Side-chain replacements in a minibinder against an RNase H type-1 domain-containing protein

The starting design was a helical minibinder of 67 residues, modelled with its third helix lying across an RNase H type-1 domain-containing protein from Methanoregulaceae. All structures and binding outcomes described here are predictions, with no affinity measurements behind them.

Target sequence: MTGRIDVLVDGSGDGHSVALFPGEEVFFSYERGASNNEAEFNAIILALENLPSHGKARIMTDSQVAVWNLTLEKKIRHPSYMRKCCQIQDLIVQNQLDIDIQWIPRRQNRADRFLRHYIASLCGASGNEPLYRRVRRLESENIRLKTKLKQAMKMLESRQGPMREQGARAYERGVVADSCPDDW

Starting binder sequence: MTEMEKAYKIVKAMSPEERKALKEKAKKLFKKLKPEAEGDDPAVREALKLVKIVLFSLIKVEFEESQ

In silico complex, binder last:
Amino acid sequence: MTGRIDVLVDGSGDGHSVALFPGEEVFFSYERGASNNEAEFNAIILALENLPSHGKARIMTDSQVAVWNLTLEKKIRHPSYMRKCCQIQDLIVQNQLDIDIQWIPRRQNRADRFLRHYIASLCGASGNEPLYRRVRRLESENIRLKTKLKQAMKMLESRQGPMREQGARAYERGVVADSCPDDW
Amino acid sequence: MTEMEKAYKIVKAMSPEERKALKEKAKKLFKKLKPEAEGDDPAVREALKLVKIVLFSLIKVEFEESQ
Repeated sequence: MTGRIDVLVDGSGDGHSVALFPGEEVFFSYERGASNNEAEFNAIILALENLPSHGKARIMTDSQVAVWNLTLEKKIRHPSYMRKCCQIQDLIVQNQLDIDIQWIPRRQNRADRFLRHYIASLCGASGNEPLYRRVRRLESENIRLKTKLKQAMKMLESRQGPMREQGARAYERGVVADSCPDDW
Repeated sequence: MTEMEKAYKIVKAMSPEERKALKEKAKKLFKKLKPEAEGDDPAVREALKLVKIVLFSLIKVEFEESQ
């Protein structure tokens, strides 16, 4: 190709990713259960996958974590980030890419708008889940949360005294269980 | 087999002392090459890619060995 192109990328906490190429050519991907940071890495991977062999690009992201980890400015803290970084390095070498990764402020990241519109179109135009099923799912989650609250209150009532820090452990486990995507 | 997988196997077979020494050498080379790569020299930019493969392979082994 004739020169270095600018690619803007963005990820969302619901697992969607976007790569915005010149001329408003856009690509989307999805990873079920991905965190916001994982979706930001996935957006970089998406950009790399859509570059031609020997392509030259500046990938612009508003993810400071992705920039720090990929430039080795900070220690990688999470196993999934380590796997994403390794995947990125492999793609760069395998496809003989020439890549610069640059941080930009969120306000300057035009990819965010494309991602938000895409996600909104999935919710409004999906037709895959009628409103009554969405309501039922929310009602089921509401019942589950109420049950957990009742259990916590019962435990507090049986202890005769101030609440103990052991409740923090139960909260931690409850948070992990609440994030299970398969129930929802 | 990918370049990351090749480098990982080599590095994993090293002793902890050998990995530490290699990491120090790779870090020094990375620091030297990084500003030179801004000049668009293809050989420097390619060398920087390979140094990154070595560094990420070492970091991956260290990550897996931390408990």

At one end of the binder's third helix, R45 reached the target's acidic strand residues D98 and D100. Further along, K49 and I53 lay against the target helix bearing Q89, I92 and V93, while L55, F56 and I59 met a largely hydrophobic surface that included target L72 and M82. Binder F63 rested beside target R77, H78 and P79. At the binder's N-terminus, T2, E3 and M4 sat near target C86, D90 and V93. Each variant was compared with the parent sequence, meaning the best design up to that point.

The first variant carried M4→F. In the binder's first helix, M4 had rested against target C86 and D90 and made a backbone hydrogen bond to D90. Relative to the parent sequence, the replacement was predicted to be detrimental to binding. Phenylalanine touched the same residues, but the hydrogen bond disappeared, as did the packing of binder T2 on D90, and new contacts from binder K60 and F63 did not compensate. The rigid ring probably fitted here less easily than flexible methionine.

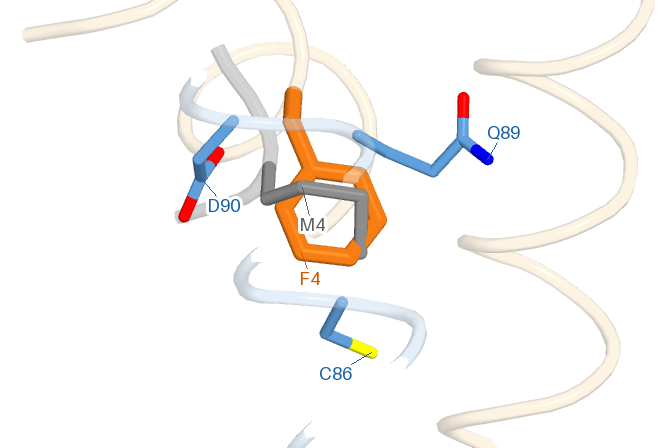
M4→F beside target C86, Q89 and D90, with the old side chain in gray, the new one in orange and target residues in blue. These views use one predicted model apiece and draw its polar contacts as dashes; the description keeps to bonds found in a majority of the models.

The replacement T2→V altered the binder's N-terminal loop, where threonine lay against target D90 and hydrogen-bonded to it. Modelling suggested that this hindered recognition of the target. Valine kept no consistent contact. It resembles threonine in shape but has a methyl group in place of the hydroxyl, so the likely cost was the loss of a hydrogen-bond donor beside the carboxylate.

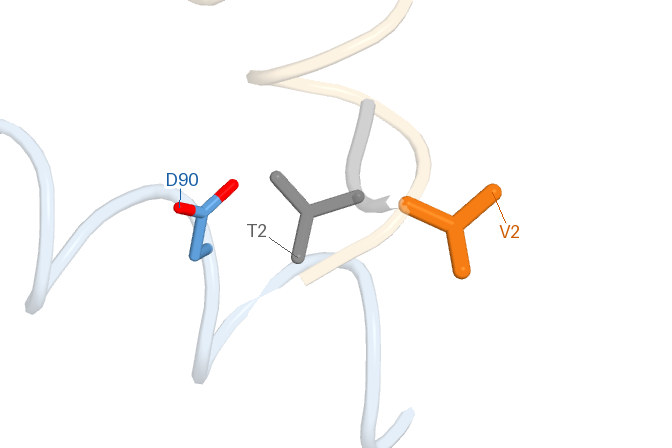
T2→V near target D90.

The variant F56→P/I59→L changed the middle of the third helix. F56 had nestled among target L70, L72, I76, M82, C85 and Q89, and I59 had touched M82. With both replacements, predicted engagement was severely impaired, and the binder could not be placed reliably on the target. Proline removes the aromatic ring and also interrupts helical hydrogen bonding, making it the likelier culprit, although its effect was not separated from that of the leucine.

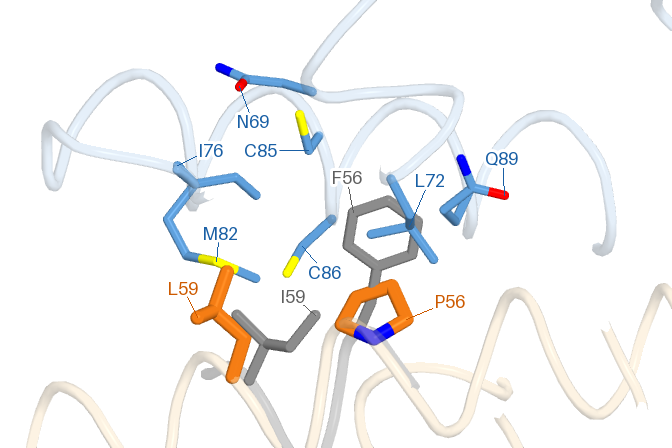
F56→P/I59→L laid onto the parent's pose, among target residues including L72, I76, M82 and C85.

K52→E reversed the charge of a third-helix residue that only grazed target L70 and Q89. A binder with this replacement was expected to fall far short of the parent sequence. No dependable bound arrangement emerged. The lysine's sparse contacts did not explain so large an effect, but one possibility is that nearby target carbonyl oxygens welcomed an amino group and repelled a carboxylate.

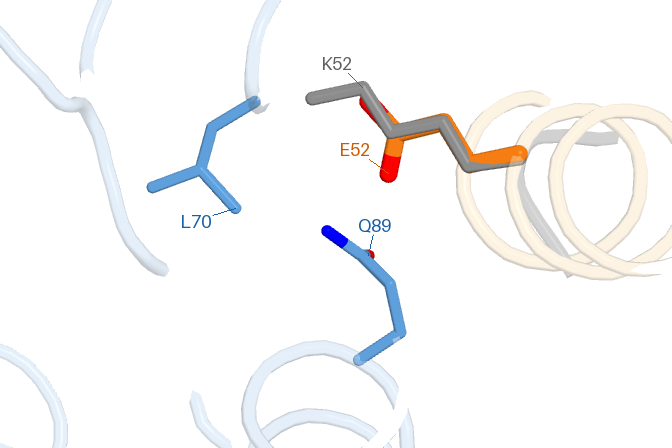
K52→E laid onto the parent's pose, near target L70 and Q89.

F56→A, made on its own, cut back to a methyl group the side chain that lay among target L72, I76, M82 and their neighbors. This was predicted to be highly detrimental, and the position of the binder became uncertain. Since alanine is well suited to helices, a broken helix was an unlikely explanation. The result pointed to the ring itself, which presumably anchored the binder by covering hydrophobic target surface.

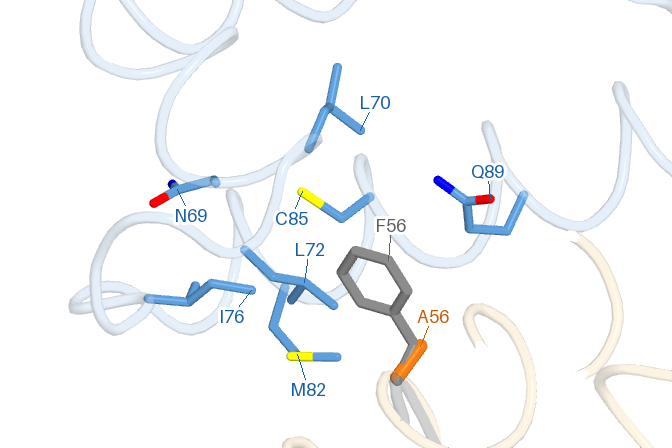
F56→A laid onto the parent's pose, with target L70, L72, I76, M82 and C85 among the residues drawn.

The variant E3→W/R45→E combined changes in the first and third helices. E3 had lain against target V93, and R45 had formed salt bridges with target D98 and D100, despite the nearby positive charge of target R4. The calculations suggested that the pair greatly hindered recognition. Tryptophan still touched V93, but the salt bridges were gone and E45 faced the like charge of D98. Binder K49 and K52 picked up hydrogen bonds, while T2 and F56 each lost some packing. Repulsion was a plausible cause, though the tryptophan may also have contributed.

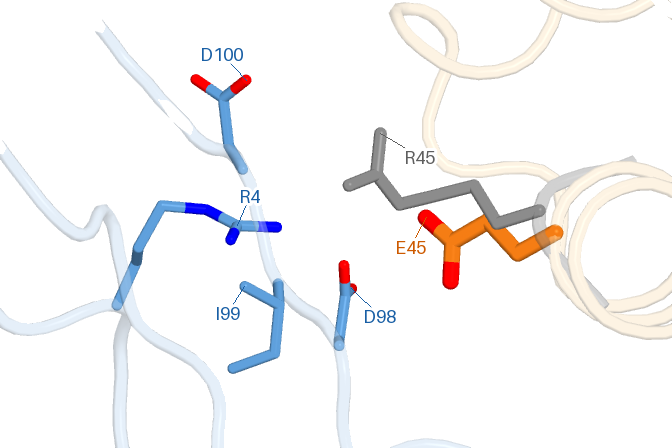
R45→E beside target R4, D98 and D100.

F63→M exchanged an aromatic ring for a flexible thioether near the end of the third helix, where F63 had leaned on target R77, H78 and P79. With methionine there, engagement was expected to be much impaired. The new side chain touched target M82 and none of the ring's former partners. In this sequence, the change seemed to cost the helix its hold on the target's R77–H78 loop.

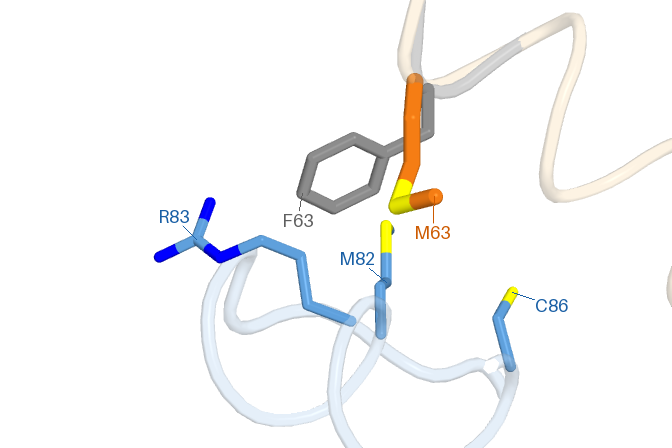
F63→M with the old binder laid onto the new pose, near target M82, R83 and C86.

R45→I placed a hydrophobic side chain where arginine had paired with target D98 and D100. The variant was predicted to underperform the parent sequence by a wide margin. Isoleucine merely brushed D98, and binder F56 lost contact with target M82. No negative charge had been introduced this time, so losing the long, positive side chain appeared sufficient to do the damage.

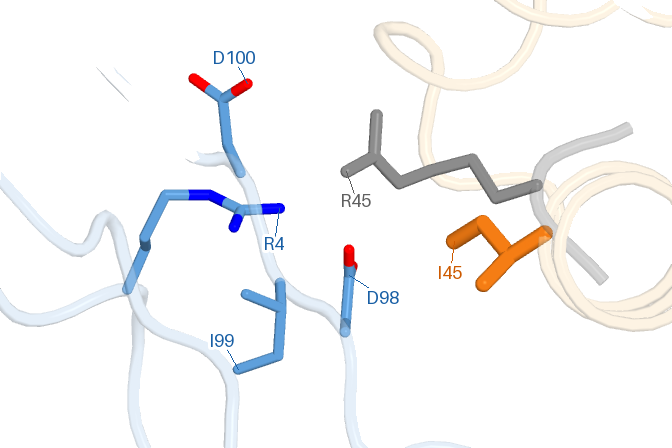
R45→I beside target R4, D98 and D100.

K49→M affected the next turn of the helix, where lysine lay against target I92 and hydrogen-bonded to the backbone of target L97. The replacement was judged likely to be detrimental to binding. Methionine touched target V93 instead, and the bond to L97 was lost, although binder K52 gained one to the backbone of target L70. Methionine can imitate the hydrocarbon stem of lysine but not its amino tip, which probably accounted for the difference.

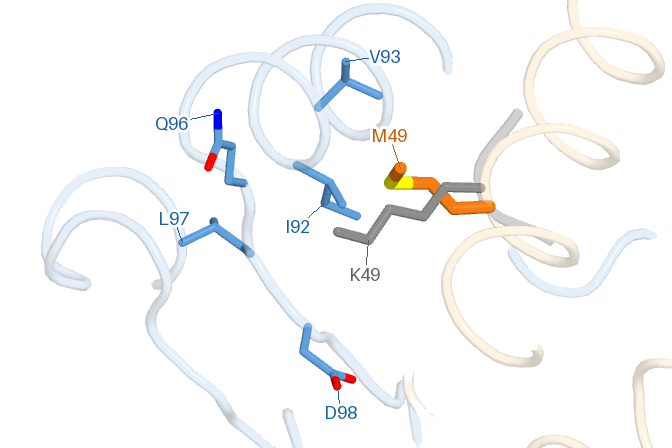
K49→M near target I92, V93 and L97.

The variant K49→A/F56→V shortened both the lysine that reached target I92 and L97 and the phenylalanine seated among L72, I76 and M82. Modelling suggested that recognition was severely hindered, and it yielded no trustworthy placement of the binder. Valine is hydrophobic but much smaller than phenylalanine, and alanine cannot supply lysine's side-chain hydrogen bond. Either loss could have mattered, since both positions had already proved sensitive.

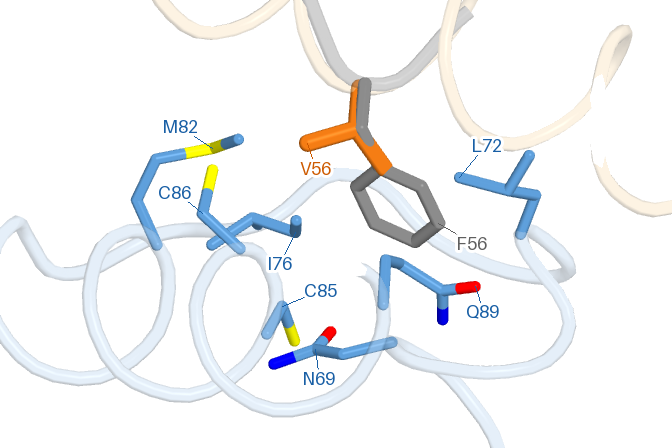
F56→V laid onto the parent's pose, among target residues including L72, I76, M82 and C85.

K60→F put an aromatic ring on the third helix, where lysine made only glancing contact with target M82 and C86. Predicted engagement was impaired. The ring did settle against both residues, and binder K52 gained a hydrogen bond to target L70, but binder F56 lost M82 and binder F63 lost R77. The added packing may have come at the expense of neighbors that were already well placed.

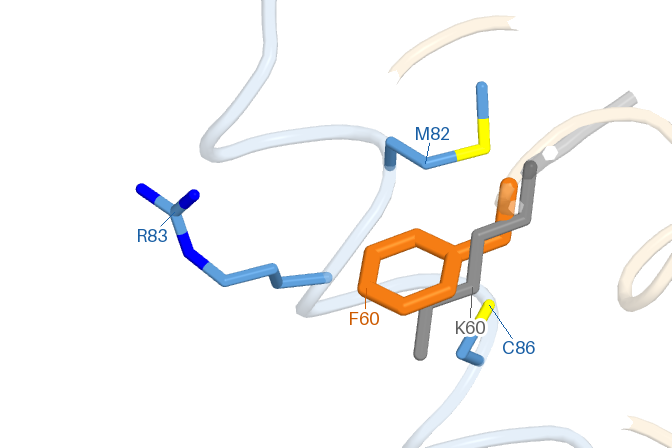
K60→F beside target M82, R83 and C86.

K34→H lay in the binder's second helix, at a lysine just within reach of target T71 and E73. With this replacement, the binder was expected to perform far below the parent sequence. Histidine had no lasting contact with the target. Being shorter and mostly uncharged, it may have forfeited an attraction to E73, but the contacts alone did not account for the size of the loss.

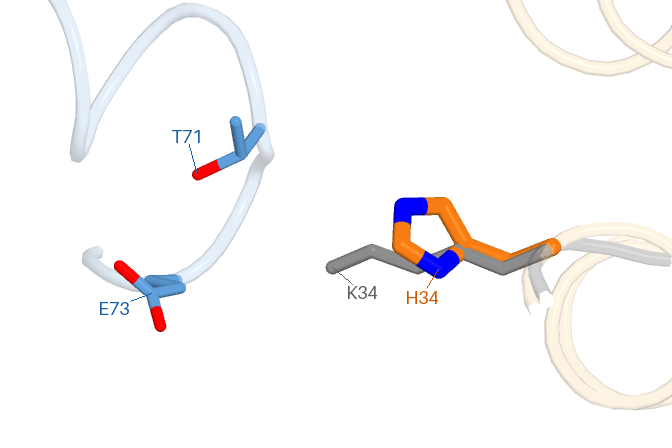
K34→H near target T71 and E73.

L55→I exchanged one isomer for another at a third-helix position resting on target L72. Relative to the parent sequence, it was predicted to be beneficial for binding. Isoleucine still touched L72. Binder K49 gained a backbone hydrogen bond to target Q89, and K52 packed against Q89 and bonded to the backbone of target L70, while F56 lost L70 and M82. Branching closer to the backbone may have reseated the helix, but the same new contacts had appeared with E3→W/R45→E, so they were not a full explanation. L55→I was carried forward into the parent sequence.

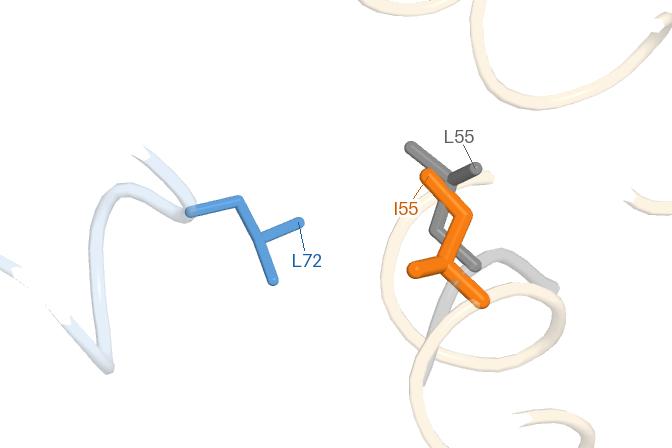
L55→I against target L72.

K60→G removed the side chain of a lysine that, in the new parent sequence, lay against target M82. The calculations suggested that this strongly hindered recognition, and they left the bound position unresolved. Glycine offers no side-chain packing and tends to destabilize helices. Taken with the phenylalanine result, this suggested that the site suited a flexible, helix-compatible side chain.

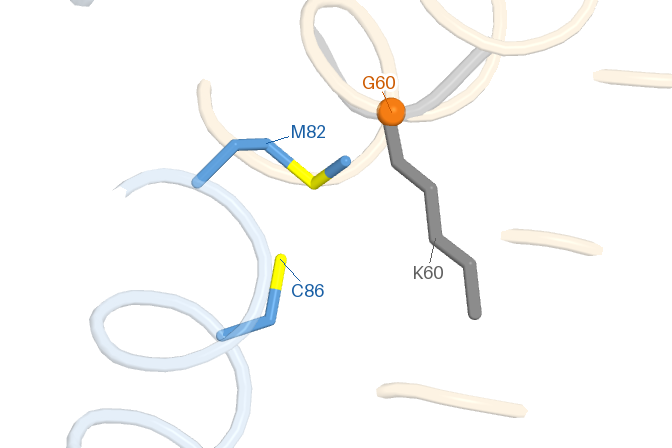
K60→G laid onto the parent's pose, near target M82 and C86.

The variant E3→P/F63→M altered both ends of the binder. E3 had touched target V93, and in this parent F63 spanned target I76, R77, H78, P79 and M82. With the two replacements, engagement was predicted to be enhanced. Proline contacted target Q94 as well as V93, and methionine kept all the ring's partners except P79. Binder F56 regained M82, while K60 lost it and M4 lost target Q89. Proline is well tolerated at the start of a helix and may have steadied the N-terminus. F63→M alone had fared very poorly in the starting design, so its effect apparently depended on I55, P3 or both, and neither new replacement could be credited separately. Both entered the parent sequence.

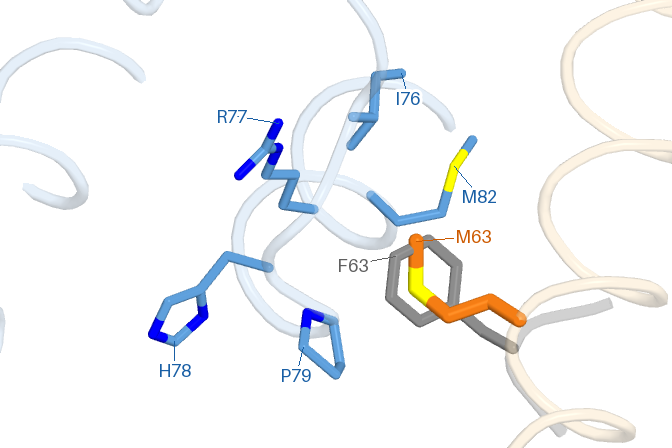
F63→M among target I76, R77, H78, P79 and M82.

The variant F56→V/M63→I introduced two β-branched residues into the third helix. F56 had contacted target L72, I76, M82, C85 and Q89, and M63 had contacted I76, R77, H78 and M82. This binder was expected to fall well behind the parent sequence, and no convincing complex was obtained. The isoleucine's share could not be isolated, but the result matched every other variant lacking F56, suggesting again that a smaller side chain could not fill the site.

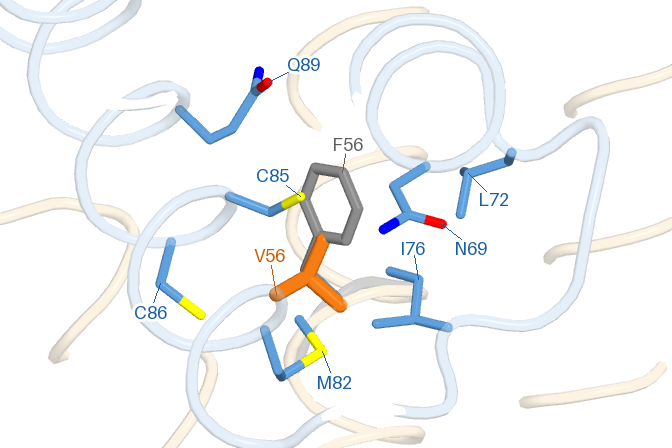
F56→V laid onto the parent's pose, with target L72, I76, M82, C85 and Q89 among the residues drawn.

The best design overall was therefore E3→P/L55→I/F63→M. It was predicted to bind better than the starting design, and its interface was modelled with confidence.

Final binder sequence: MTPMEKAYKIVKAMSPEERKALKEKAKKLFKKLKPEAEGDDPAVREALKLVKIVIFSLIKVEMEESQ

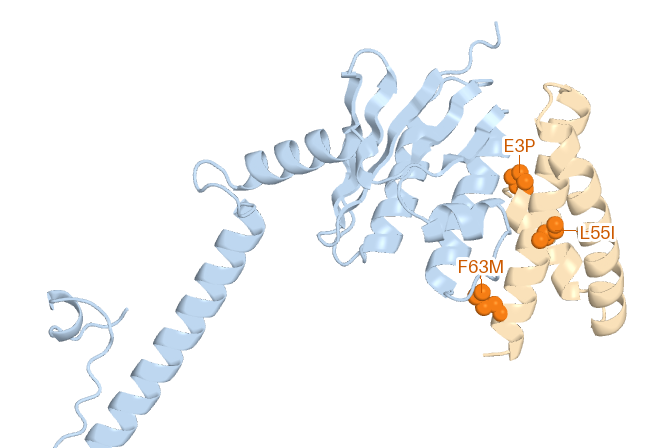
The final complex, with the target in pale blue, the binder in pale orange and the side chains that differ from the start as orange spheres.

For this target, the predictions favored a large aromatic side chain at binder position 56, set among target L72, I76, M82 and C85. Aliphatic residues flanked it, with I53 against target Q89 and V93, I55 against L72, and I59 against I76 and M82. They also favored long, positive side chains on the binder: R45 for target D98 and D100, K49 for the backbone of L97, and K52 for the backbone of L70, with lysine retained at 34 and 60 as well. Near target D90, the preferred binder residues were hydroxyl-bearing T2 and flexible M4, while methionine at 63 was favored only in company with P3 and I55. The changes to avoid, on these predictions, were shrinking F56, removing or reversing those positive charges, placing glycine or proline within the third helix, and adding aromatic bulk at position 4 or 60.